How can one small protein complement both greasy helices and a strand lined with acidic side chains? That is the problem at this site on the hydrogenase maturation factor HypA from Nitrospirota, where nonpolar surface, backbone hydrogen-bonding groups and charges lie close together. All structures and outcomes here are computed rather than measured, with each verdict on binding drawn from how a predicted interface is rated.

The target sequence: MHEVSIAQGLLDIAIEHCKKGGYQRIESISVKIGKASGVVPDSLLFAFETLKIGTIAEKASLTINEIKVSGYCKNCECRFSVEEAYVLECQKCGSTQLVIETGRELNIDEMEVF

The starting 88-residue minibinder: NETKLRVNLNSSLSSIDEAYQAREASMTLEERAAYYERQFQAYLDRIKDLSPEERAEHQRMLRELAKLFYSEFRVEFDGDRVKFTPLQ

This is the structural model for those sequences.
Amino acid sequence: MHEVSIAQGLLDIAIEHCKKGGYQRIESISVKIGKASGVVPDSLLFAFETLKIGTIAEKASLTINEIKVSGYCKNCECRFSVEEAYVLECQKCGSTQLVIETGRELNIDEMEVF
Amino acid sequence: NETKLRVNLNSSLSSIDEAYQAREASMTLEERAAYYERQFQAYLDRIKDLSPEERAEHQRMLRELAKLFYSEFRVEFDGDRVKFTPLQ
């Protein structure tokens, strides 16, 4: 399951940077997750809470910033922003020629450390 | 006493997802079982020195993680040992 791999990877990145900076522990980590990324926020959080134990992130909170799918239609140039994880066609003209501008984010942004 | 600092990481996690997909595509079910068994065993070893109460709680979390995310396998815990067996 890729949520477990993502959770382990973000922990590894945060821990490596925390140690390189000479800090002792991680207080919080923030991530940006697009709705079209295929990552389920609740699954990612549960994996994080399990895997952080026994590390310098053991007491860390994870903040997940979920990003909607948005973009525009190439045919009619209308813009869209949807709650769903995907857009198949333009709601105005039916074209499938869509540009997705947001919703595929998979990023670790910042952390708070001591 | 302690001062919190904000550290900007601003890093993509896409390569981790790509590595996961590549591993899943390149390995047999038996090879994946051995890989995940090693990962779970490393976790169990990391918590072995915690109090009995803390260990039990974290082992319970690990059992739930296995149930939720590793449904292709029978995952059996025996004390501080774990075994992954592919479901047929």

Edits always refer to binder residues. Each mutant is made from, and compared with, the best design so far, called the baseline.

What happens with N10→Y, S11→V and M61→E? Loop residues N10 and S11 form backbone hydrogen bonds with the target strand around I108, while M61 in helix 3 rests on target E49 and T50. Predicted binding is about the same, and the baseline stays. The backbone bonds survive, as they need no particular side chain. V11 reaches target I13 while E61 loses most of its contact, so small effects may cancel.

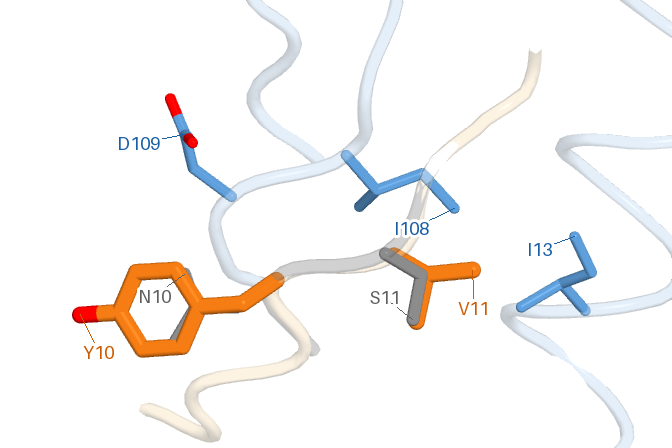
S11→V and N10→Y are shown with old side chains in gray, new ones in orange, and target I13, I108 and D109 in blue. Throughout, dashed lines are the polar contacts of just the one model drawn; the text goes by what most predictions agree on, which may be fewer bonds.

How do D49→S, K67→R and Y70→L fare? Of the original residues, only Y70 in helix 3 has a steady partner, target V4. The predicted effect is strongly negative. None of the replacements holds a contact, and neighboring binder residues L68 and F69 lose target F46 and S43, respectively. The tyrosine ring may help seat this helix, though its edit is not tested alone.

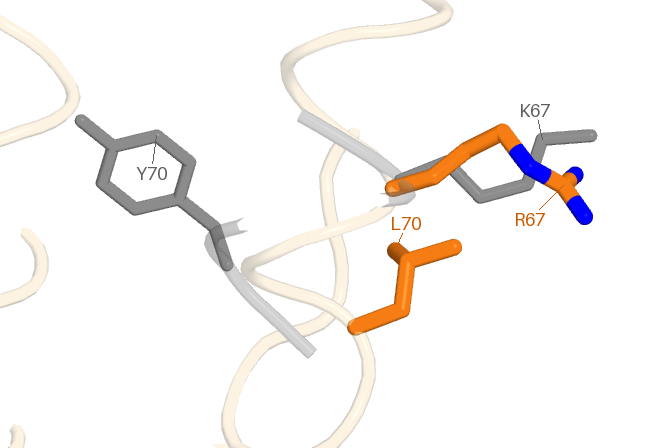
Y70→L and K67→R appear with the old binder laid onto the new pose and no target residue near enough to draw.

What follows from V7→I, S11→A and R46→E? V7 in strand 1 pairs with target M111, S11 bonds to target I108, and R46 in helix 2 hydrogen-bonds to the backbone of target L51 and I53. The result is a large predicted loss. I7 adds packing on target Y23 and V113, and A11 keeps its bond, but E46 disengages. Glutamate cannot donate hydrogen bonds to backbone carbonyls as arginine does, which may explain the cost.

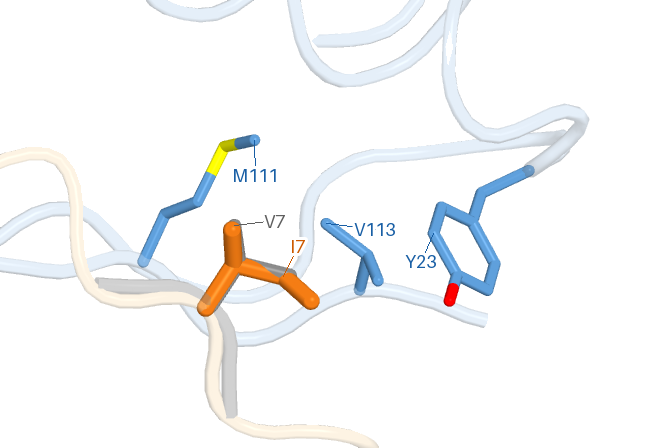
V7→I is shown beside target Y23, M111 and V113.

Where do E2→Q, R23→K and F69→H lead? E2, near the binder's N-terminus, forms a salt bridge with target R25; R23 in helix 1 bonds to target S5; and F69 in helix 3 covers target M1, V4 and S43. By the model, this mutant is far less likely to bind. The salt bridge and hydrogen bond disappear, and the more polar H69 loses target M1. Any of these could contribute.

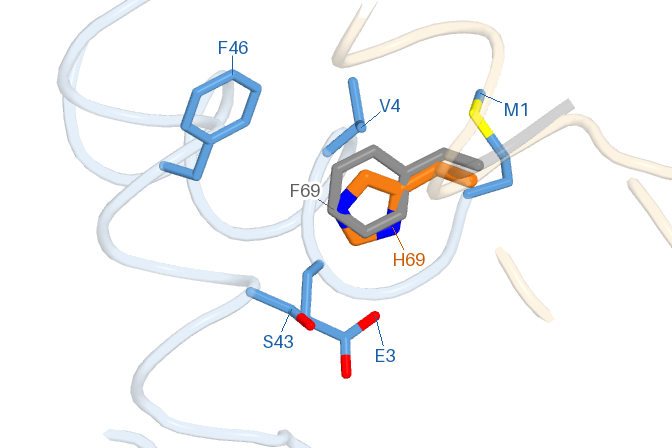
F69→H sits among target M1, E3, V4, S43 and F46.

What do Y43→R, H58→Y and R81→K do? Y43 in helix 2 touches target L51, H58 in helix 3 touches target I53, and R81 in strand 3 has no steady partner. The prediction hardly moves, so the edits are not kept. R43 and Y58 preserve the packing, which may be why they are tolerated, and R43 adds a hydrogen bond to target Q8.

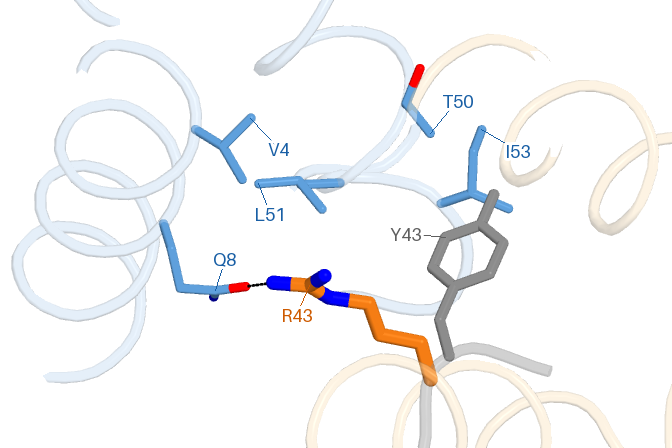
Y43→R is drawn with target V4, Q8, T50, L51 and I53.

What about V7→I and R46→E with S11 left alone? Again V7 starts against target M111, and R46 against the backbone of target L51 and I53. The pair is computed to be highly unfavorable, so the earlier loss does not require S11→A. I7 again packs more broadly, while E46 only grazes target G54. Losing arginine's bonds seems the likelier cause, although these edits remain unseparated.

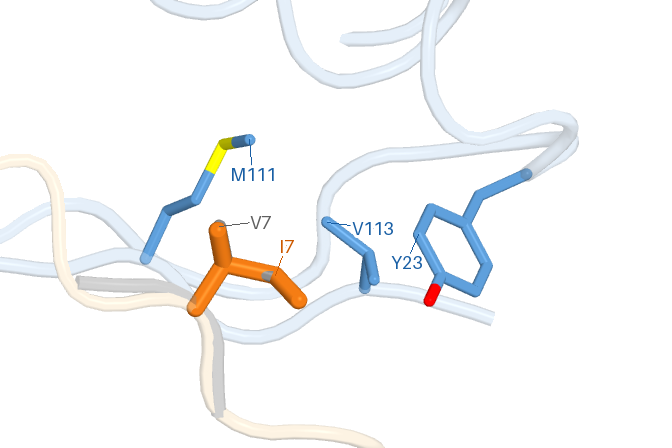
Target Y23, M111 and V113 accompany the V7→I edit.

How does the interface respond to K4→L, R46→S and Y70→W? Loop residue K4 lies on target E27 and F114, R46 bonds to the target backbone, and Y70 meets target V4. A large loss is predicted. L4 keeps its partners and adds target E112, but neither S46 nor W70 makes a lasting contact. Serine is probably too short to replace arginine, and tryptophan may fit poorly where tyrosine sits.

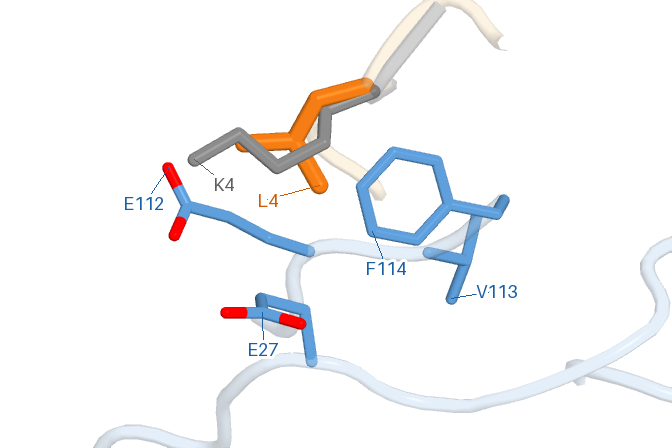
K4→L appears alongside target E27, E112, V113 and F114.

What comes of E2→K, R6→E and S14→D? E2 pairs with target R25, R6 in strand 1 forms salt bridges with target E110 and E112, and S14 in helix 1 brushes target L106. The predicted effect is negative. The charge reversals erase those salt bridges and put E6 close to the similarly charged target E110, while D14 changes little. Poorer charge matching is the likely reason.

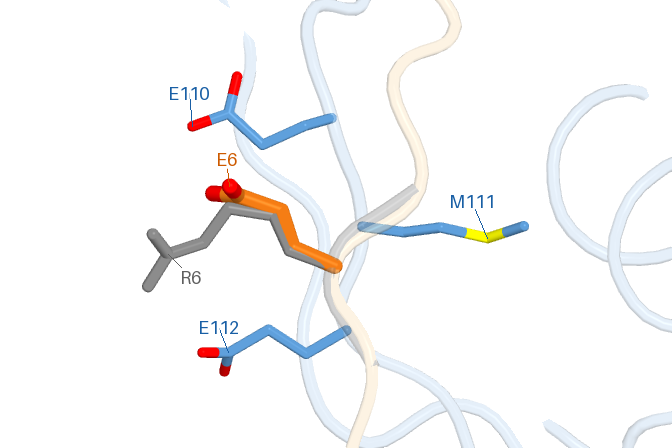
R6→E is shown next to target E110, M111 and E112.

How do K4→I, L9→I and L13→D play out? K4 touches target E27 and F114, loop residue L9 nestles against target H17, I108 and M111, and L13 in helix 1 covers a patch including target I6, L10 and L106. The combination is computed to be very unfavorable. The model finds no reliable placement, leaving no new contacts to interpret. Burying a short, charged aspartate in that nonpolar patch is one plausible cost.

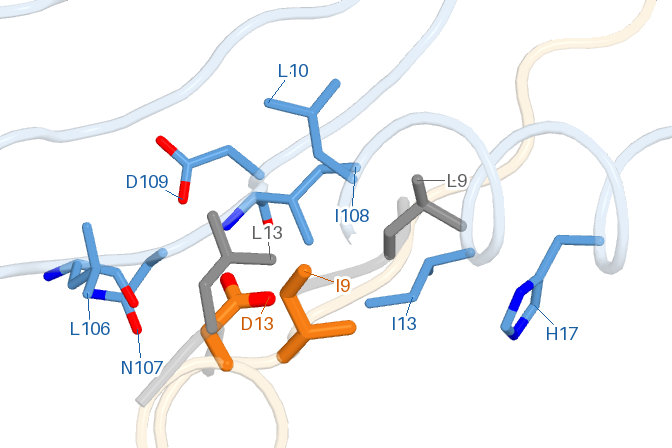
L9→I and L13→D are laid onto the earlier pose near target L10, I13, H17, L106 and I108.

What is the effect of L5→R and L68→E? L5 in strand 1 lies on target Y23 and pairs with the backbone of target V113, while L68 in helix 3 touches target F46. There is a predicted gain, and this mutant becomes the baseline. R5 keeps the same contacts, but the pose shifts, and E68 now hydrogen-bonds to the backbone of target E3 and V4. A carboxylate suits the free amide groups at the start of a helix, which may outweigh repulsion from target E3. Neither edit is tested alone.

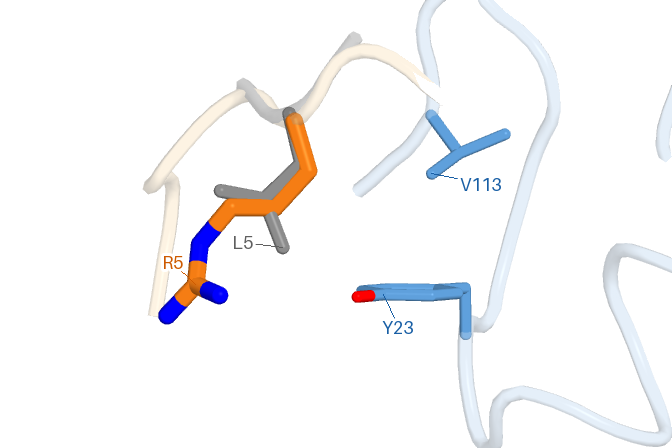
L5→R is drawn beside target Y23 and V113.

What do L13→E, D17→E and Y43→M bring? In the shifted pose, L13 touches only target L106, D17 in helix 1 has no steady partner, and Y43 lies on target F46, T50 and I53. The predicted effect is positive, and all are carried forward. E13 keeps its backbone bond and packing, E17 stays free, M43 also reaches target E49, and binder E68 gains bonds to target S5. Flexible methionine may fit this helical face well, and position 13 now seems exposed enough to accept a charge.

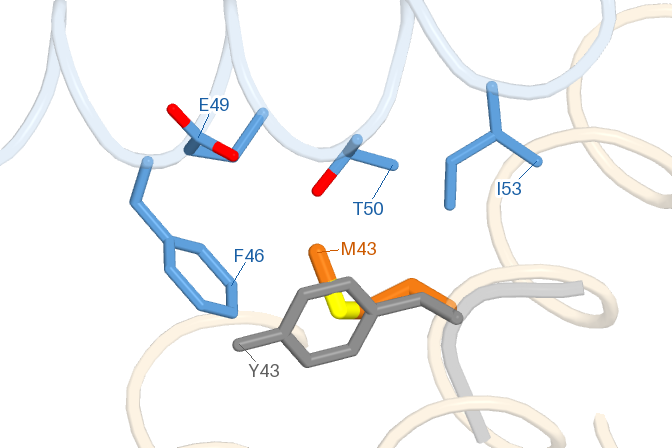
Y43→M appears against target F46, E49, T50 and I53.

How does the baseline take K4→F, M43→E and L65→R? K4 now forms a salt bridge with target E27, M43 covers the patch around target F46 and I53, and L65 in helix 3 contacts target V4, F46 and A47. Binding becomes much less likely, by the model, and no dependable pose emerges. Charges at positions 43 and 65 would face largely nonpolar surface, a possible explanation that contacts cannot confirm.

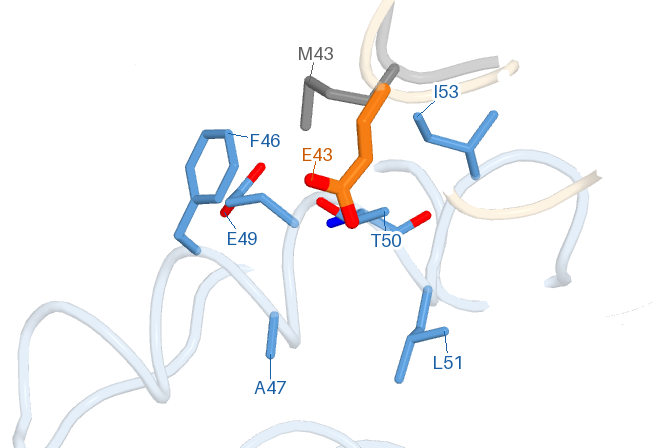
M43→E is laid onto the earlier pose beside target F46, A47, E49, T50, L51 and I53.

What happens with S11→V and I16→V? S11 now touches target I13 and I108, and I16 in helix 1 meets target I6, G9 and I108. The computed effect is about neutral, leaving the baseline in place. V11 keeps the same partners, and V16 adds target I13 and L106. Compact nonpolar side chains appear to fit here, but extra neighbors need not mean a predicted gain.

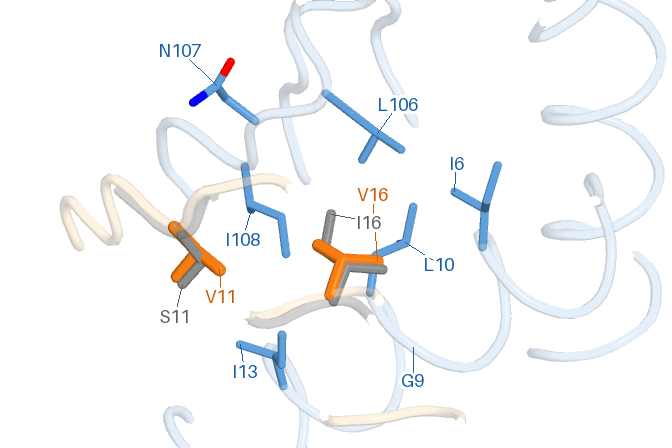
I16→V and S11→V are shown with target residues including I6, G9, I13, L106 and I108.

Where do T3→V, S11→A and Q39→K lead? Loop residue T3 skims target V113 and F114, S11 touches target I13 and I108, and Q39 in helix 2 bonds to the backbone of target T50, L51 and I53. The set is computed to be favorable and becomes the baseline. V3 and A11 keep similar contacts, K39 retains bonds to target L51 and I53, and binder I16 and E17 gain target M1, though binder E68 loses target S5. Lysine's charge may suit the carbonyls at this helix end, but the contacts single out no cause.

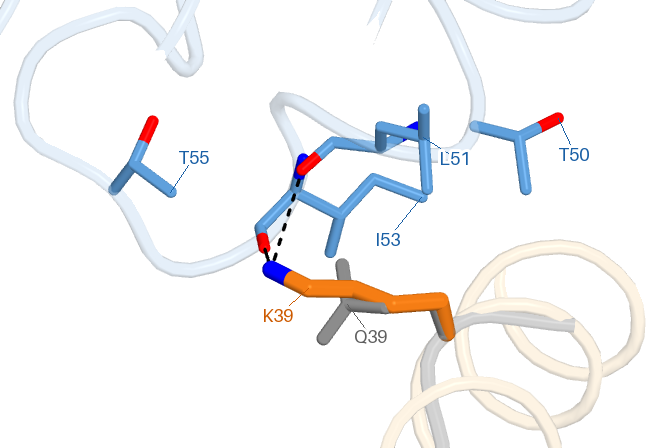
Q39→K sits near target T50, L51, I53 and T55.

What follows from R5→L, E13→L and F69→Y? R5 contacts target Y23 and V113, E13 contacts target L106, and F69 rests on target V4. The predicted loss is large. L5 keeps its partners and L13 regains its broad nonpolar patch, but the pose shifts, Y69 moves to target M1, and binder A11 loses its packing. The restored leucines may favor a placement at odds with the other retained edits, or tyrosine's hydroxyl may fit poorly.

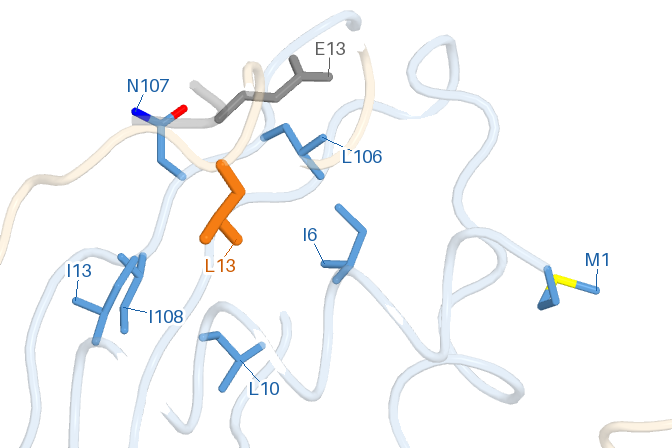
E13→L is drawn with target residues including I6, L10, L106, N107 and I108.

How do E17→S, K39→T and M61→K fare? E17 touches target M1, K39 bonds to the backbone of target L51 and I53, and M61 leans on target F46. The predicted effect is sharply negative. S17 merely brushes target L106, T39 keeps its packing without the bonds, and K61 stays on target F46. Farther away, binder N10 loses its backbone pairing. Threonine's short reach and a charge beside the aromatic ring could each unsettle the fit.

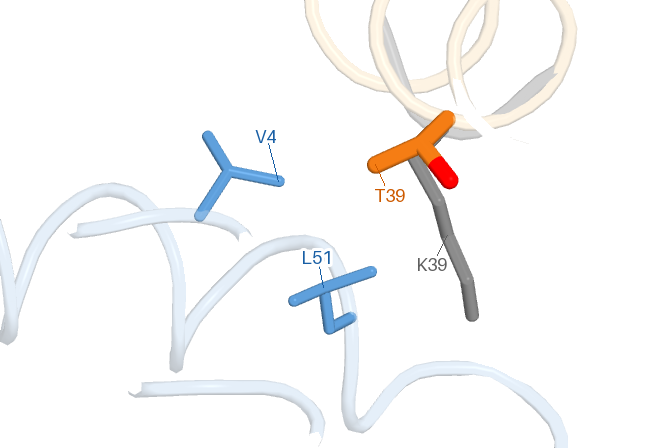
K39→T appears near target V4 and L51, with the old binder laid onto the new pose.

What about E17→T and H58→S? E17 starts on target M1, and H58 on target F46. Predicted binding is essentially unchanged, and the baseline stands. T17 loses its contact, S58 keeps its own, and binder E68 regains bonds to target S5. Neither original side chain seems essential, which suggests that the preceding loss owes more to position 39 or 61 than to 17.

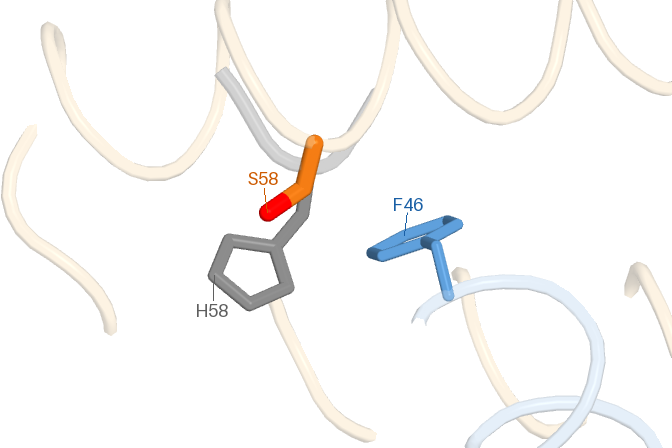
H58→S is shown beside target F46.

What comes of E2→R, L9→K and E68→P? E2 pairs with target R25, L9 fits among target A14, H17, I108 and M111, and E68 bonds to the backbone of target E3 and V4. The model makes this mutant far less likely to bind. R2 loses the salt bridge, K9 leaves its pocket for target N107, P68 touches only target H2, and the strand pairing slips. Lysine probably resists burial, and proline has no carboxylate to accept the lost hydrogen bonds.

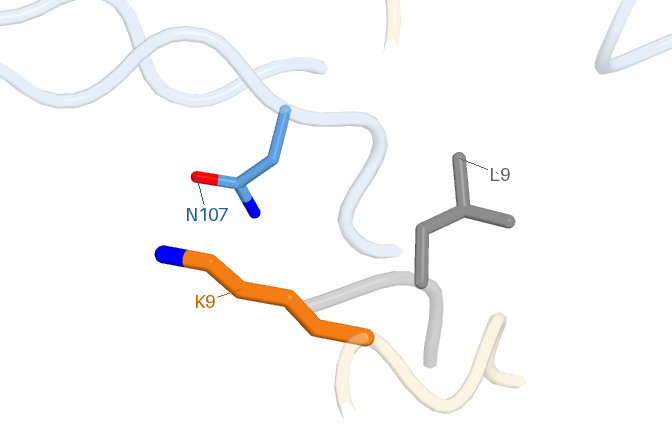
L9→K appears by target N107, with the old binder laid onto the new pose.

What do R5→M, R23→Y and M43→H do? R5 lies on target Y23, R23 now forms a salt bridge with target D12, and M43 covers target F46, E49, T50 and I53. Together they are computed to be strongly unfavorable, with no trustworthy pose to inspect. Tyrosine cannot supply the salt bridge and histidine lacks methionine's flexible, nonpolar reach, but either explanation is conjecture.

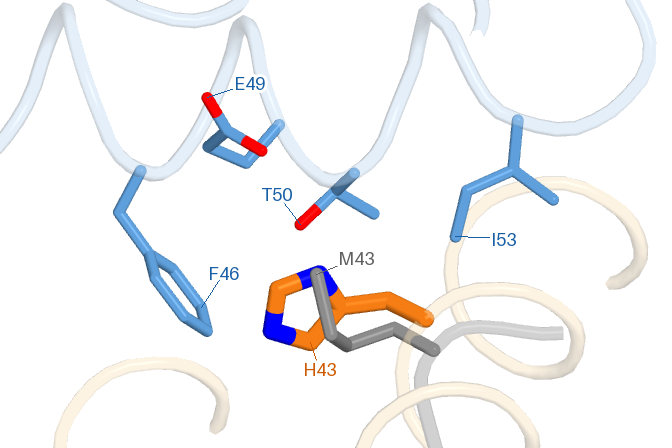
M43→H is laid onto the earlier pose near target F46, E49, T50 and I53.

The best design overall carries T3→V, L5→R, S11→A, L13→E, D17→E, Q39→K, Y43→M and L68→E. It shows a large predicted gain over the start, and its interface is modelled with confidence.

Its sequence: NEVKRRVNLNASESSIEEAYQAREASMTLEERAAYYERKFQAMLDRIKDLSPEERAEHQRMLRELAKEFYSEFRVEFDGDRVKFTPLQ

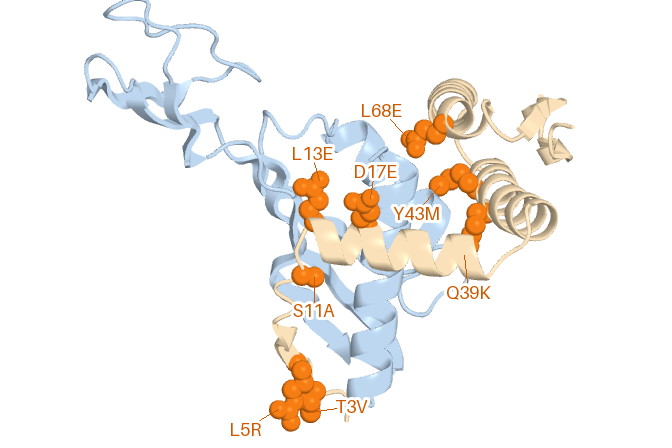
The whole final complex has the target in pale blue, the binder in pale orange, and side chains that differ from the start as orange spheres.

Against this target, the predictions favor a binder that pairs its backbone with the target strand from L106 to V113, using binder positions 5, 7, 9, 10, 11 and 13. Along that stretch they favor leucine at 9 in the pocket by target I108 and M111, and a small side chain at 11. They also favor matched charges: an acid at binder position 2 for target R25, and arginines at 6 and 23 for target E110 and D12.

On the helical face, the predictions favor nonpolar side chains at binder positions 16, 43, 61, 65 and 69, covering target V4, I6, F46 and I53. Exposed target backbone is best met by long polar side chains, with glutamate at binder position 68 by target E3 and V4, and lysine at 39 by target L51 and I53. Binder R46 serves that same backbone in the starting pose and pairs with target E58 in the final one.

The predictions disfavor reversing the matched charges, shortening the donors at binder positions 39 and 46, placing charges at 9 or 65, and using more polar rings at 69. Because the edits come in groups, these preferences are inferences, and some depend on the pose: an acid at binder position 13 accompanies a large predicted loss when that position is closely packed, and a predicted gain when it is less enclosed.